A nanobody against a thioredoxin domain-containing protein

The surface this nanobody covers on its target, a thioredoxin domain-containing protein, is made of loops and a short helical stretch. It carries a run of aspartates and glutamates alongside a tryptophan, a phenylalanine and a few smaller side chains. All structures and binding outcomes described here come from computation, not from measurement.

Target sequence: MPALNLDTDEDRIAERLRNPGTLLVACLCAEWCGTCREYRAAFDRLADAHPGACFAWIDVETHADRLDDLDVENFPTLLVEDASSVRFFGTVLPHAAIVERMLADLTALPGAPHAPKLRNLFD

Starting nanobody: QLQLVETGGGLVKPGGSLRLSCVVSGFTVSRFVMAWVRQAPGKELEWVSSILSRRGKIYYEDSVKGRFTISTDNAKNTLYLQMSSLKPEDTAVYYCARGVGLRRQSGRLYAHWGQGTQVTVSS

Predicted starting complex, target first:
Amino acid sequence: MPALNLDTDEDRIAERLRNPGTLLVACLCAEWCGTCREYRAAFDRLADAHPGACFAWIDVETHADRLDDLDVENFPTLLVEDASSVRFFGTVLPHAAIVERMLADLTALPGAPHAPKLRNLFD
Amino acid sequence: QLQLVETGGGLVKPGGSLRLSCVVSGFTVSRFVMAWVRQAPGKELEWVSSILSRRGKIYYEDSVKGRFTISTDNAKNTLYLQMSSLKPEDTAVYYCARGVGLRRQSGRLYAHWGQGTQVTVSS
């Protein structure tokens, strides 16, 4: 499944996340950020390699009014979330291997108990 | 071509008031998170206040709550900061910026800035 863009694919993201077993992998970025533009191709490749997860690209400027509880320190910022909790929220280096490692063992992730659940945007 | 131009700074006694203005061209202020940030001599950039006017969302850094009021005039594409009960610790260069989040964020995430206006609070 291709990576989805919140700007254009909100209905498709919502449909994917109706299954509570579907993992959300969100990348929070801004259009002006060069590192984000470089990372996009790797993110899209990861989505194609992991069709069971919903990969969502989120421009934080466009959606600022919906994301006002997020504490983004740098770009790219990744949020990995299952139905019960946010498993990871933080700045990542723009390398596909980092997400591959995370998805290999979600239980090894530190958790992010203070991060808001992004799937709640789609209720 | 994006431009943000701050005016209204100056020298004021403790307890005084100033209104800062930021005239914006190249984008519509109501569509983006707009922020006032400041930098005192020898200190790091400090977030002061943010507004997303199309959603009526406004936030303040704790030390300025009740003393500062952020607002926009969308017809003039202008951002304001009304400052009252000014203290010596408010002395700084104040910048108008386009932000990515409605609350405190890293200074590197302010991609579009003005030249700044000096505010000096002294006897």

Residues are numbered sequentially along each chain, not by an antibody scheme. Of the binder's three recognition loops, CDR2 initially meets target Asp65 and Asp68, while CDR3 reaches target Trp32 and several residues from Val60 to Phe75. Every change is in the binder, and each candidate is built from and compared with the best design so far.

Problem: How does the starting design respond to p.Val100Ala together with p.Leu109Phe in CDR3?

Solution: The candidate ranks lower. Binder Val100 originally rests against target Val60, Glu61 and Phe75, and binder Leu109 lies along target Val72 to Phe75. Shrinking one side chain while enlarging the other may spoil this fit, but there is no reliable model of the new complex, and neither change is tested alone.

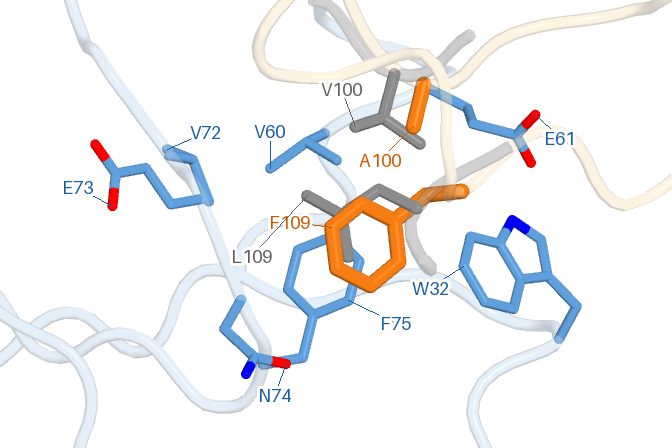
Changes p.Val100Ala and p.Leu109Phe near target Trp32, Val60, Glu61 and Phe75, with old side chains gray, new ones orange and target residues blue. Dashes in these pictures mark polar contacts in a single prediction; the text goes by what most predictions agree on, which may be fewer bonds.

Problem: What does p.Arg108Trp do in CDR3?

Solution: It is predicted to make the nanobody bind more weakly. The arginine hydrogen-bonds to the backbone of target Glu73 and leans on target Asn74. The tryptophan cannot be placed with confidence, though a bulky, mostly nonpolar ring plausibly suits this polar spot poorly.

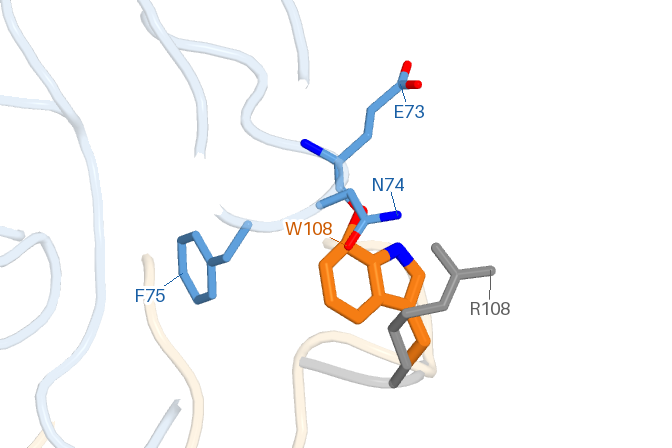
Change p.Arg108Trp beside target Glu73, Asn74 and Phe75.

Problem: How does p.Tyr59His in CDR2 fare alongside p.Arg103Tyr in CDR3?

Solution: The pair underperforms in silico. Binder Tyr59 only grazes target Asp68, whereas binder Arg103 hydrogen-bonds to that residue's backbone and forms a salt bridge, a pairing of opposite charges, with target Asp69. Tyrosine cannot supply that charge, but the new contacts are uncertain and either change could be responsible.

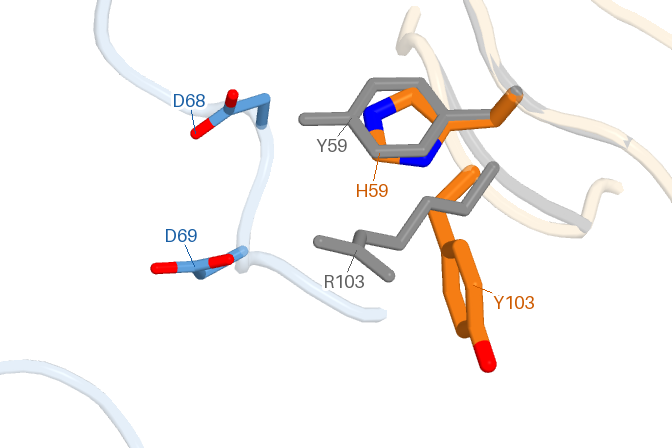
Changes p.Tyr59His and p.Arg103Tyr, laid onto the earlier design's pose, with target Asp68 and Asp69.

Problem: What follows from reversing a CDR3 charge with p.Arg103Glu?

Solution: This candidate ranks lower. No dependable arrangement emerges for the glutamate, but it brings negative charge to a position where arginine engages target Asp68 and Asp69. Repulsion is a reasonable inference.

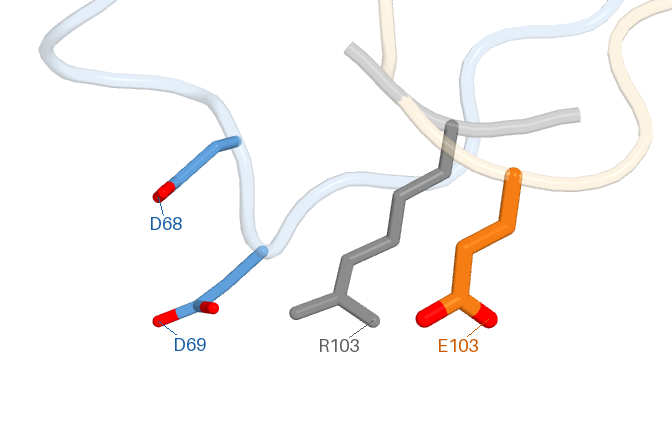
Change p.Arg103Glu with target Asp68 and Asp69.

Problem: What is the effect of p.Gly99Arg in CDR3?

Solution: Weaker binding is predicted. The glycine makes only slight contact with target Glu61, and the arginine's placement is unresolved. Although the charges are complementary, the loop may need glycine's small size or backbone freedom here.

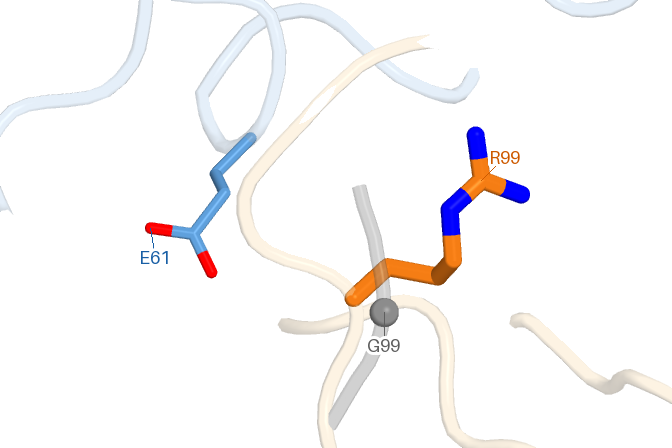
Change p.Gly99Arg, superimposed on the earlier design's pose, near target Glu61.

Problem: How does p.Phe32Asn in CDR1 compare with the starting design?

Solution: It underperforms in silico, so the starting design remains the best so far. The phenylalanine just brushes target Glu61, and the variant gives no trustworthy complex, so contacts explain little. The aromatic ring may help support the binder's loops.

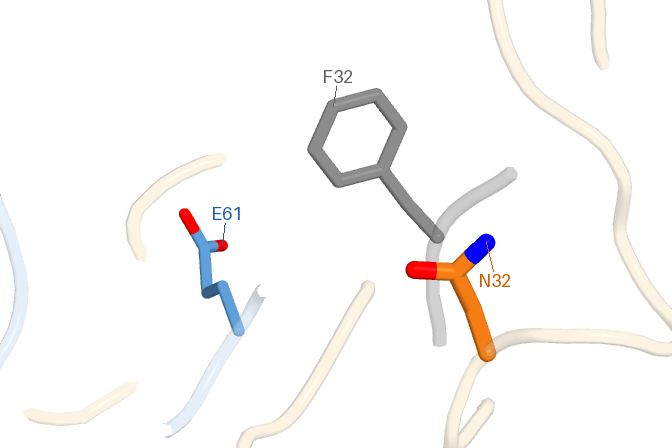
Change p.Phe32Asn next to target Glu61.

Problem: What happens with p.Ala111Gly in CDR3?

Solution: The candidate ranks higher and becomes the best design so far, carrying Gly111 forward. Alanine sits against target Trp32, which glycine hardly reaches, but contacts shift elsewhere. Binder Phe32 now presses on target Glu61, and binder Leu52 moves from target Asp65 to Ala64. Binder Arg55 gains contact with target Asp68 and loses its salt bridge to target Asp65, while binder Lys57 gives up its hydrogen bond to the Asp65 backbone. Removing a methyl group may let the whole binder settle differently.

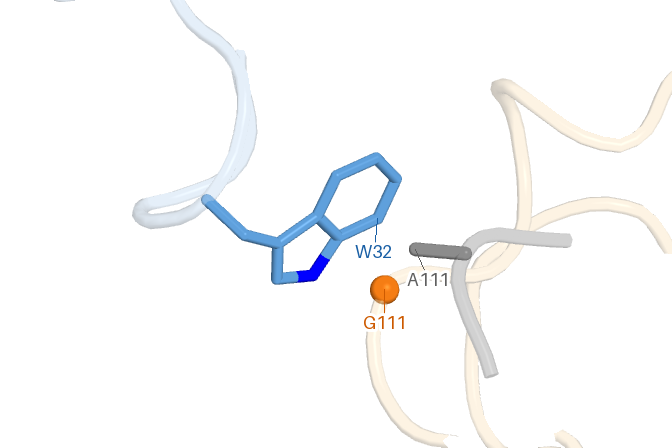
Change p.Ala111Gly beside target Trp32.

Problem: With Gly111 in place, what does p.Arg108Ser do in CDR3?

Solution: The ranking is essentially unchanged, and the change is not kept. In this design the arginine lies against target Asn74 and hydrogen-bonds to it, while serine only skims target Trp32 and Asn74. The arginine's contacts therefore seem dispensable when a small polar residue takes over.

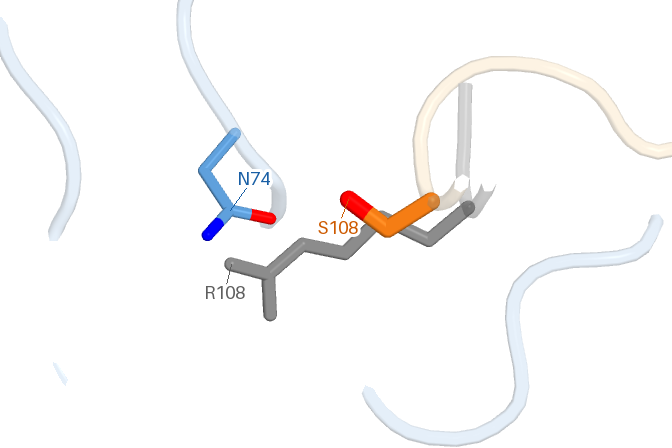
Change p.Arg108Ser near target Asn74.

Problem: What comes of combining p.Arg31His in CDR1 with p.Arg108Leu in CDR3?

Solution: The combination is predicted to bind more weakly. Binder residue 31 stays at the fringe of target Ala64 and Asp65, while leucine gives up the hold on target Asn74 and finds no lasting partner. Binder Leu52 also loses target Ala64, and binder Lys57 loses a salt bridge to target Asp69. A poor match for large nonpolar groups at binder position 108 would fit the tryptophan and serine results, though the histidine may contribute.

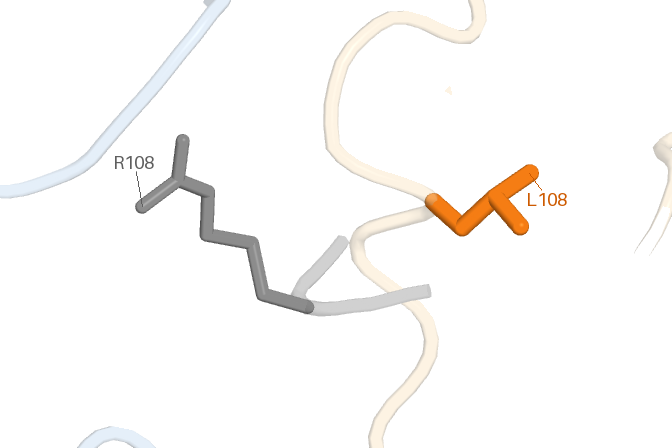
Change p.Arg108Leu, with the old binder laid onto the new pose and no target residue near enough to draw.

Problem: Where does a candidate with p.Arg98Glu and p.Arg103Lys in CDR3 rank?

Solution: It ranks far lower. Binder Arg98 forms a salt bridge with target Glu61, whereas binder Arg103 by now has only a glancing contact with target Asp71. The new complex cannot be modelled reliably. Lysine preserves its position's charge, so setting glutamate against glutamate is the likelier cause, although it is not isolated.

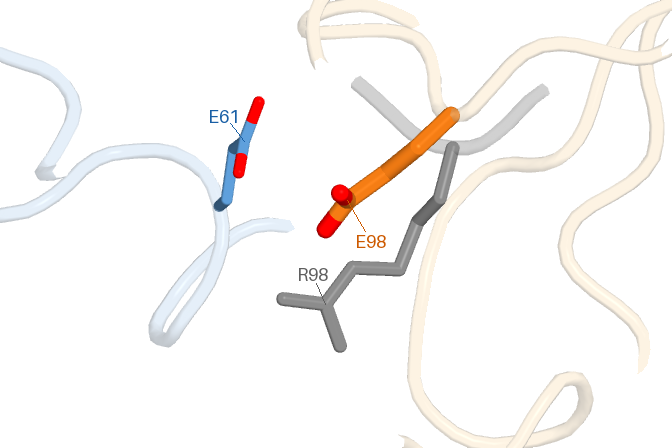
Change p.Arg98Glu with target Glu61.

Problem: How do p.Arg31Tyr in CDR1 and p.Gly99Asn in CDR3 perform together?

Solution: They underperform by a wide margin in silico. Binder Arg31 lightly touches target Ala64 and Asp65, as binder Gly99 does target Trp32 and Glu61. Such faint contacts do not explain the drop, and the variant's own are unknown. A need for glycine at binder position 99 would agree with the earlier arginine result.

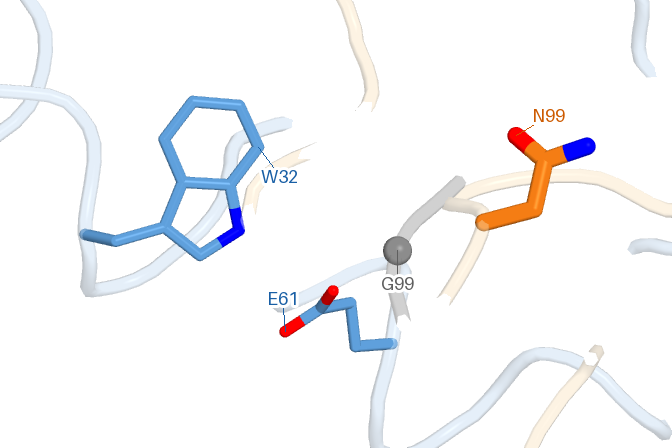
Change p.Gly99Asn near target Trp32 and Glu61.

Problem: What does p.Arg103Tyr do on its own in the Gly111 design?

Solution: It ranks about level, and the arginine stays. Tyrosine rests against target Asp71, which arginine scarcely reaches, yet the closer contact brings no clear gain. This does not show that p.Tyr59His caused the earlier pair's decline, because binder Arg103 has different partners in the starting design.

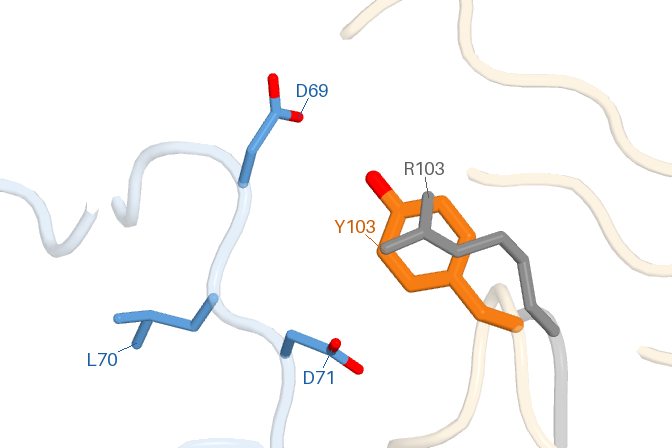
Change p.Arg103Tyr beside target Asp69, Leu70 and Asp71.

Problem: What is the result of p.Gln105Gly with p.Tyr110Phe in CDR3?

Solution: The candidate is predicted to bind more tightly, and both changes join Gly111 in the best design so far. Binder residue 105 has no persistent target contact before or after, and either ring at binder position 110 merely grazes target Trp32. Elsewhere, binder Arg103 gains contact with target Asp69. An indirect effect on loop shape is plausible, but neither change can be credited separately.

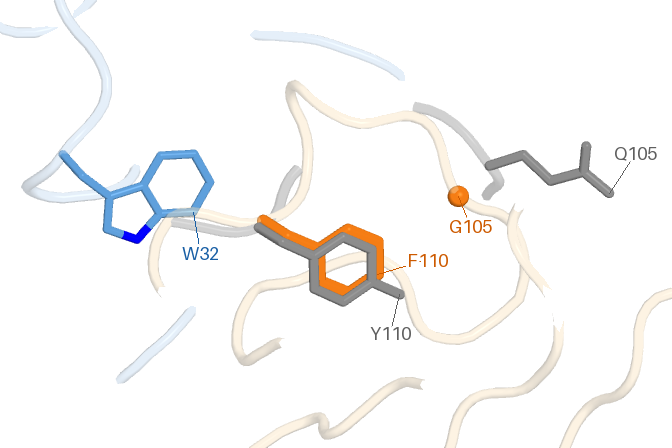
Changes p.Gln105Gly and p.Tyr110Phe with target Trp32.

Problem: How does this updated design respond to p.Phe32Tyr in CDR1?

Solution: Predicted binding stays about the same, and phenylalanine is retained. Both rings lie against target Glu61. Given the earlier asparagine result, the ring appears to matter, while an added hydroxyl makes little difference.

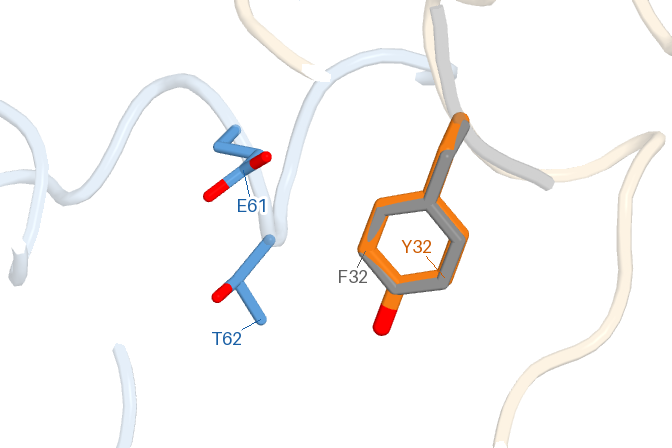
Change p.Phe32Tyr next to target Glu61 and Thr62.

Problem: What happens when p.Gly99Asn accompanies p.Arg108Ile in CDR3?

Solution: Much weaker binding is predicted. Beforehand, binder Gly99 brushes target Trp32 and Glu61 and binder Arg108 leans on target Asn74; afterward, no convincing complex forms. Losing the glycine and putting a nonpolar group at binder position 108 both echo earlier setbacks, but their shares cannot be separated.

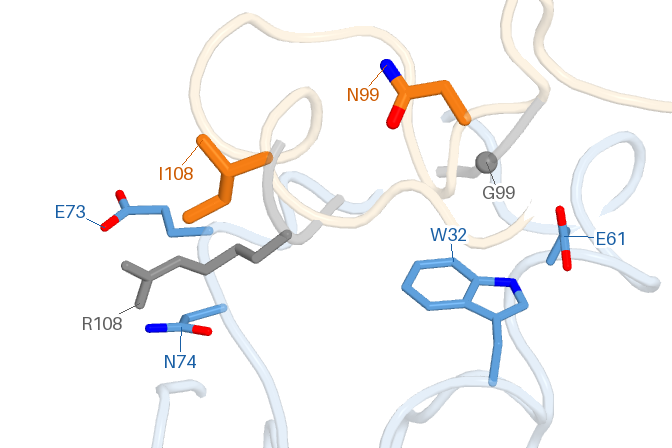
Changes p.Gly99Asn and p.Arg108Ile, laid onto the earlier design's pose, with target Trp32, Glu61, Glu73 and Asn74.

Problem: How does p.Arg55Asn in CDR2 fare with p.Leu109Arg in CDR3?

Solution: This pair ranks far lower. Binder Arg55 lies against target Asp65 and Asp68 and forms a salt bridge with the latter, while binder Leu109 now only skims target Trp32 and Val72 to Phe75. The new geometry is uncertain. Asparagine cannot keep the charge pairing, and arginine may fit the leucine's partly nonpolar surroundings poorly. The binder's net charge is unchanged, so charge totals alone are a poor guide.

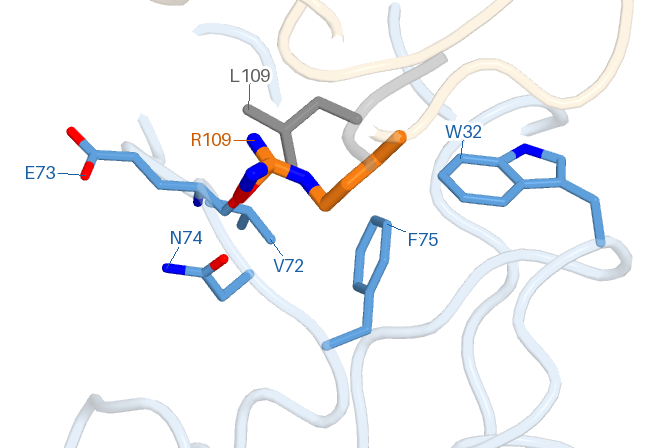
Change p.Leu109Arg near target Trp32 and Val72 to Phe75.

Problem: And if p.Arg55Asn is paired with p.Arg104Asn in CDR3?

Solution: The candidate underperforms heavily in silico and is not kept. Binder Arg104 forms salt bridges with target Asp71 and Glu73, as binder Arg55 does with target Asp68. Neither asparagine can be positioned reliably. Removing two positive charges from beside these acids probably explains the loss, though the cost of each is unknown.

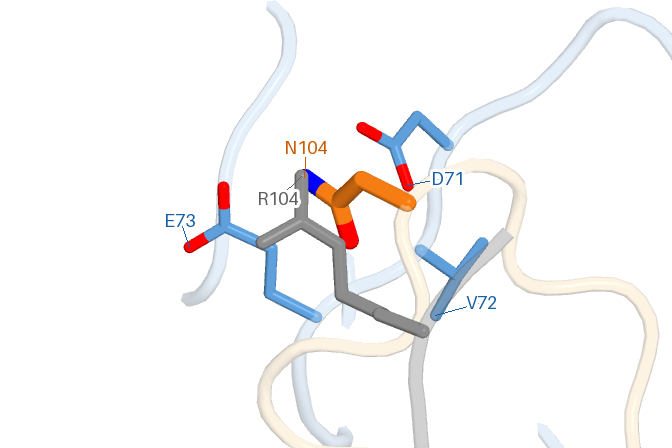
Change p.Arg104Asn, superimposed on the earlier design's pose, with target Asp71, Val72 and Glu73.

The best design overall carries p.Gln105Gly, p.Tyr110Phe and p.Ala111Gly. It ranks far higher than the start, and its interface is predicted with moderate confidence.

Final nanobody: QLQLVETGGGLVKPGGSLRLSCVVSGFTVSRFVMAWVRQAPGKELEWVSSILSRRGKIYYEDSVKGRFTISTDNAKNTLYLQMSSLKPEDTAVYYCARGVGLRRGSGRLFGHWGQGTQVTVSS

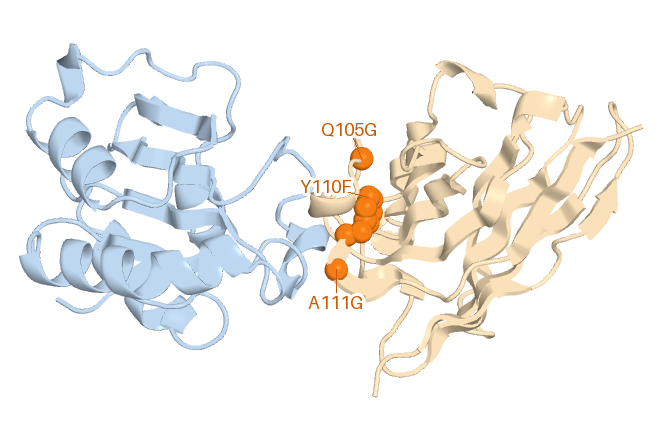
The whole final complex, with the target pale blue, the binder pale orange and side chains that differ from the start as orange spheres.

The predictions favor positive side chains placed to meet this target's acids. In the final model, binder Arg54 pairs with target Asp65, binder Arg55 with target Asp68, and binder Lys57 with target Asp68 and Asp69. In CDR3, binder Arg98 pairs with target Glu61, and binder Arg104 with target Asp71 and Glu73. Binder Arg103 hydrogen-bonds to the backbone of target Asp68 and Asp69, although tyrosine is tolerated there in an intermediate design.

Nonpolar contacts complete the modelled interface, with binder Val100 against target Val60, Glu61 and Phe75, and binder Leu52 against target Ala64. Elsewhere in the binder, the predictions favor an aromatic ring at 32, a polar residue such as arginine or serine at 108, glycine at 99 and 111, and Gly105 together with Phe110. The retained changes themselves touch the target little, which suggests that they help by positioning other residues.

The predictions argue against acids at binder positions 98 and 103, a side chain at 99, large nonpolar groups at 108, and neutralizing Arg55 and Arg104 together. Replacing binder Val100 or Leu109 also calls for caution. Several of these warnings rest on paired changes, so they are firmer for the combinations than for any single residue.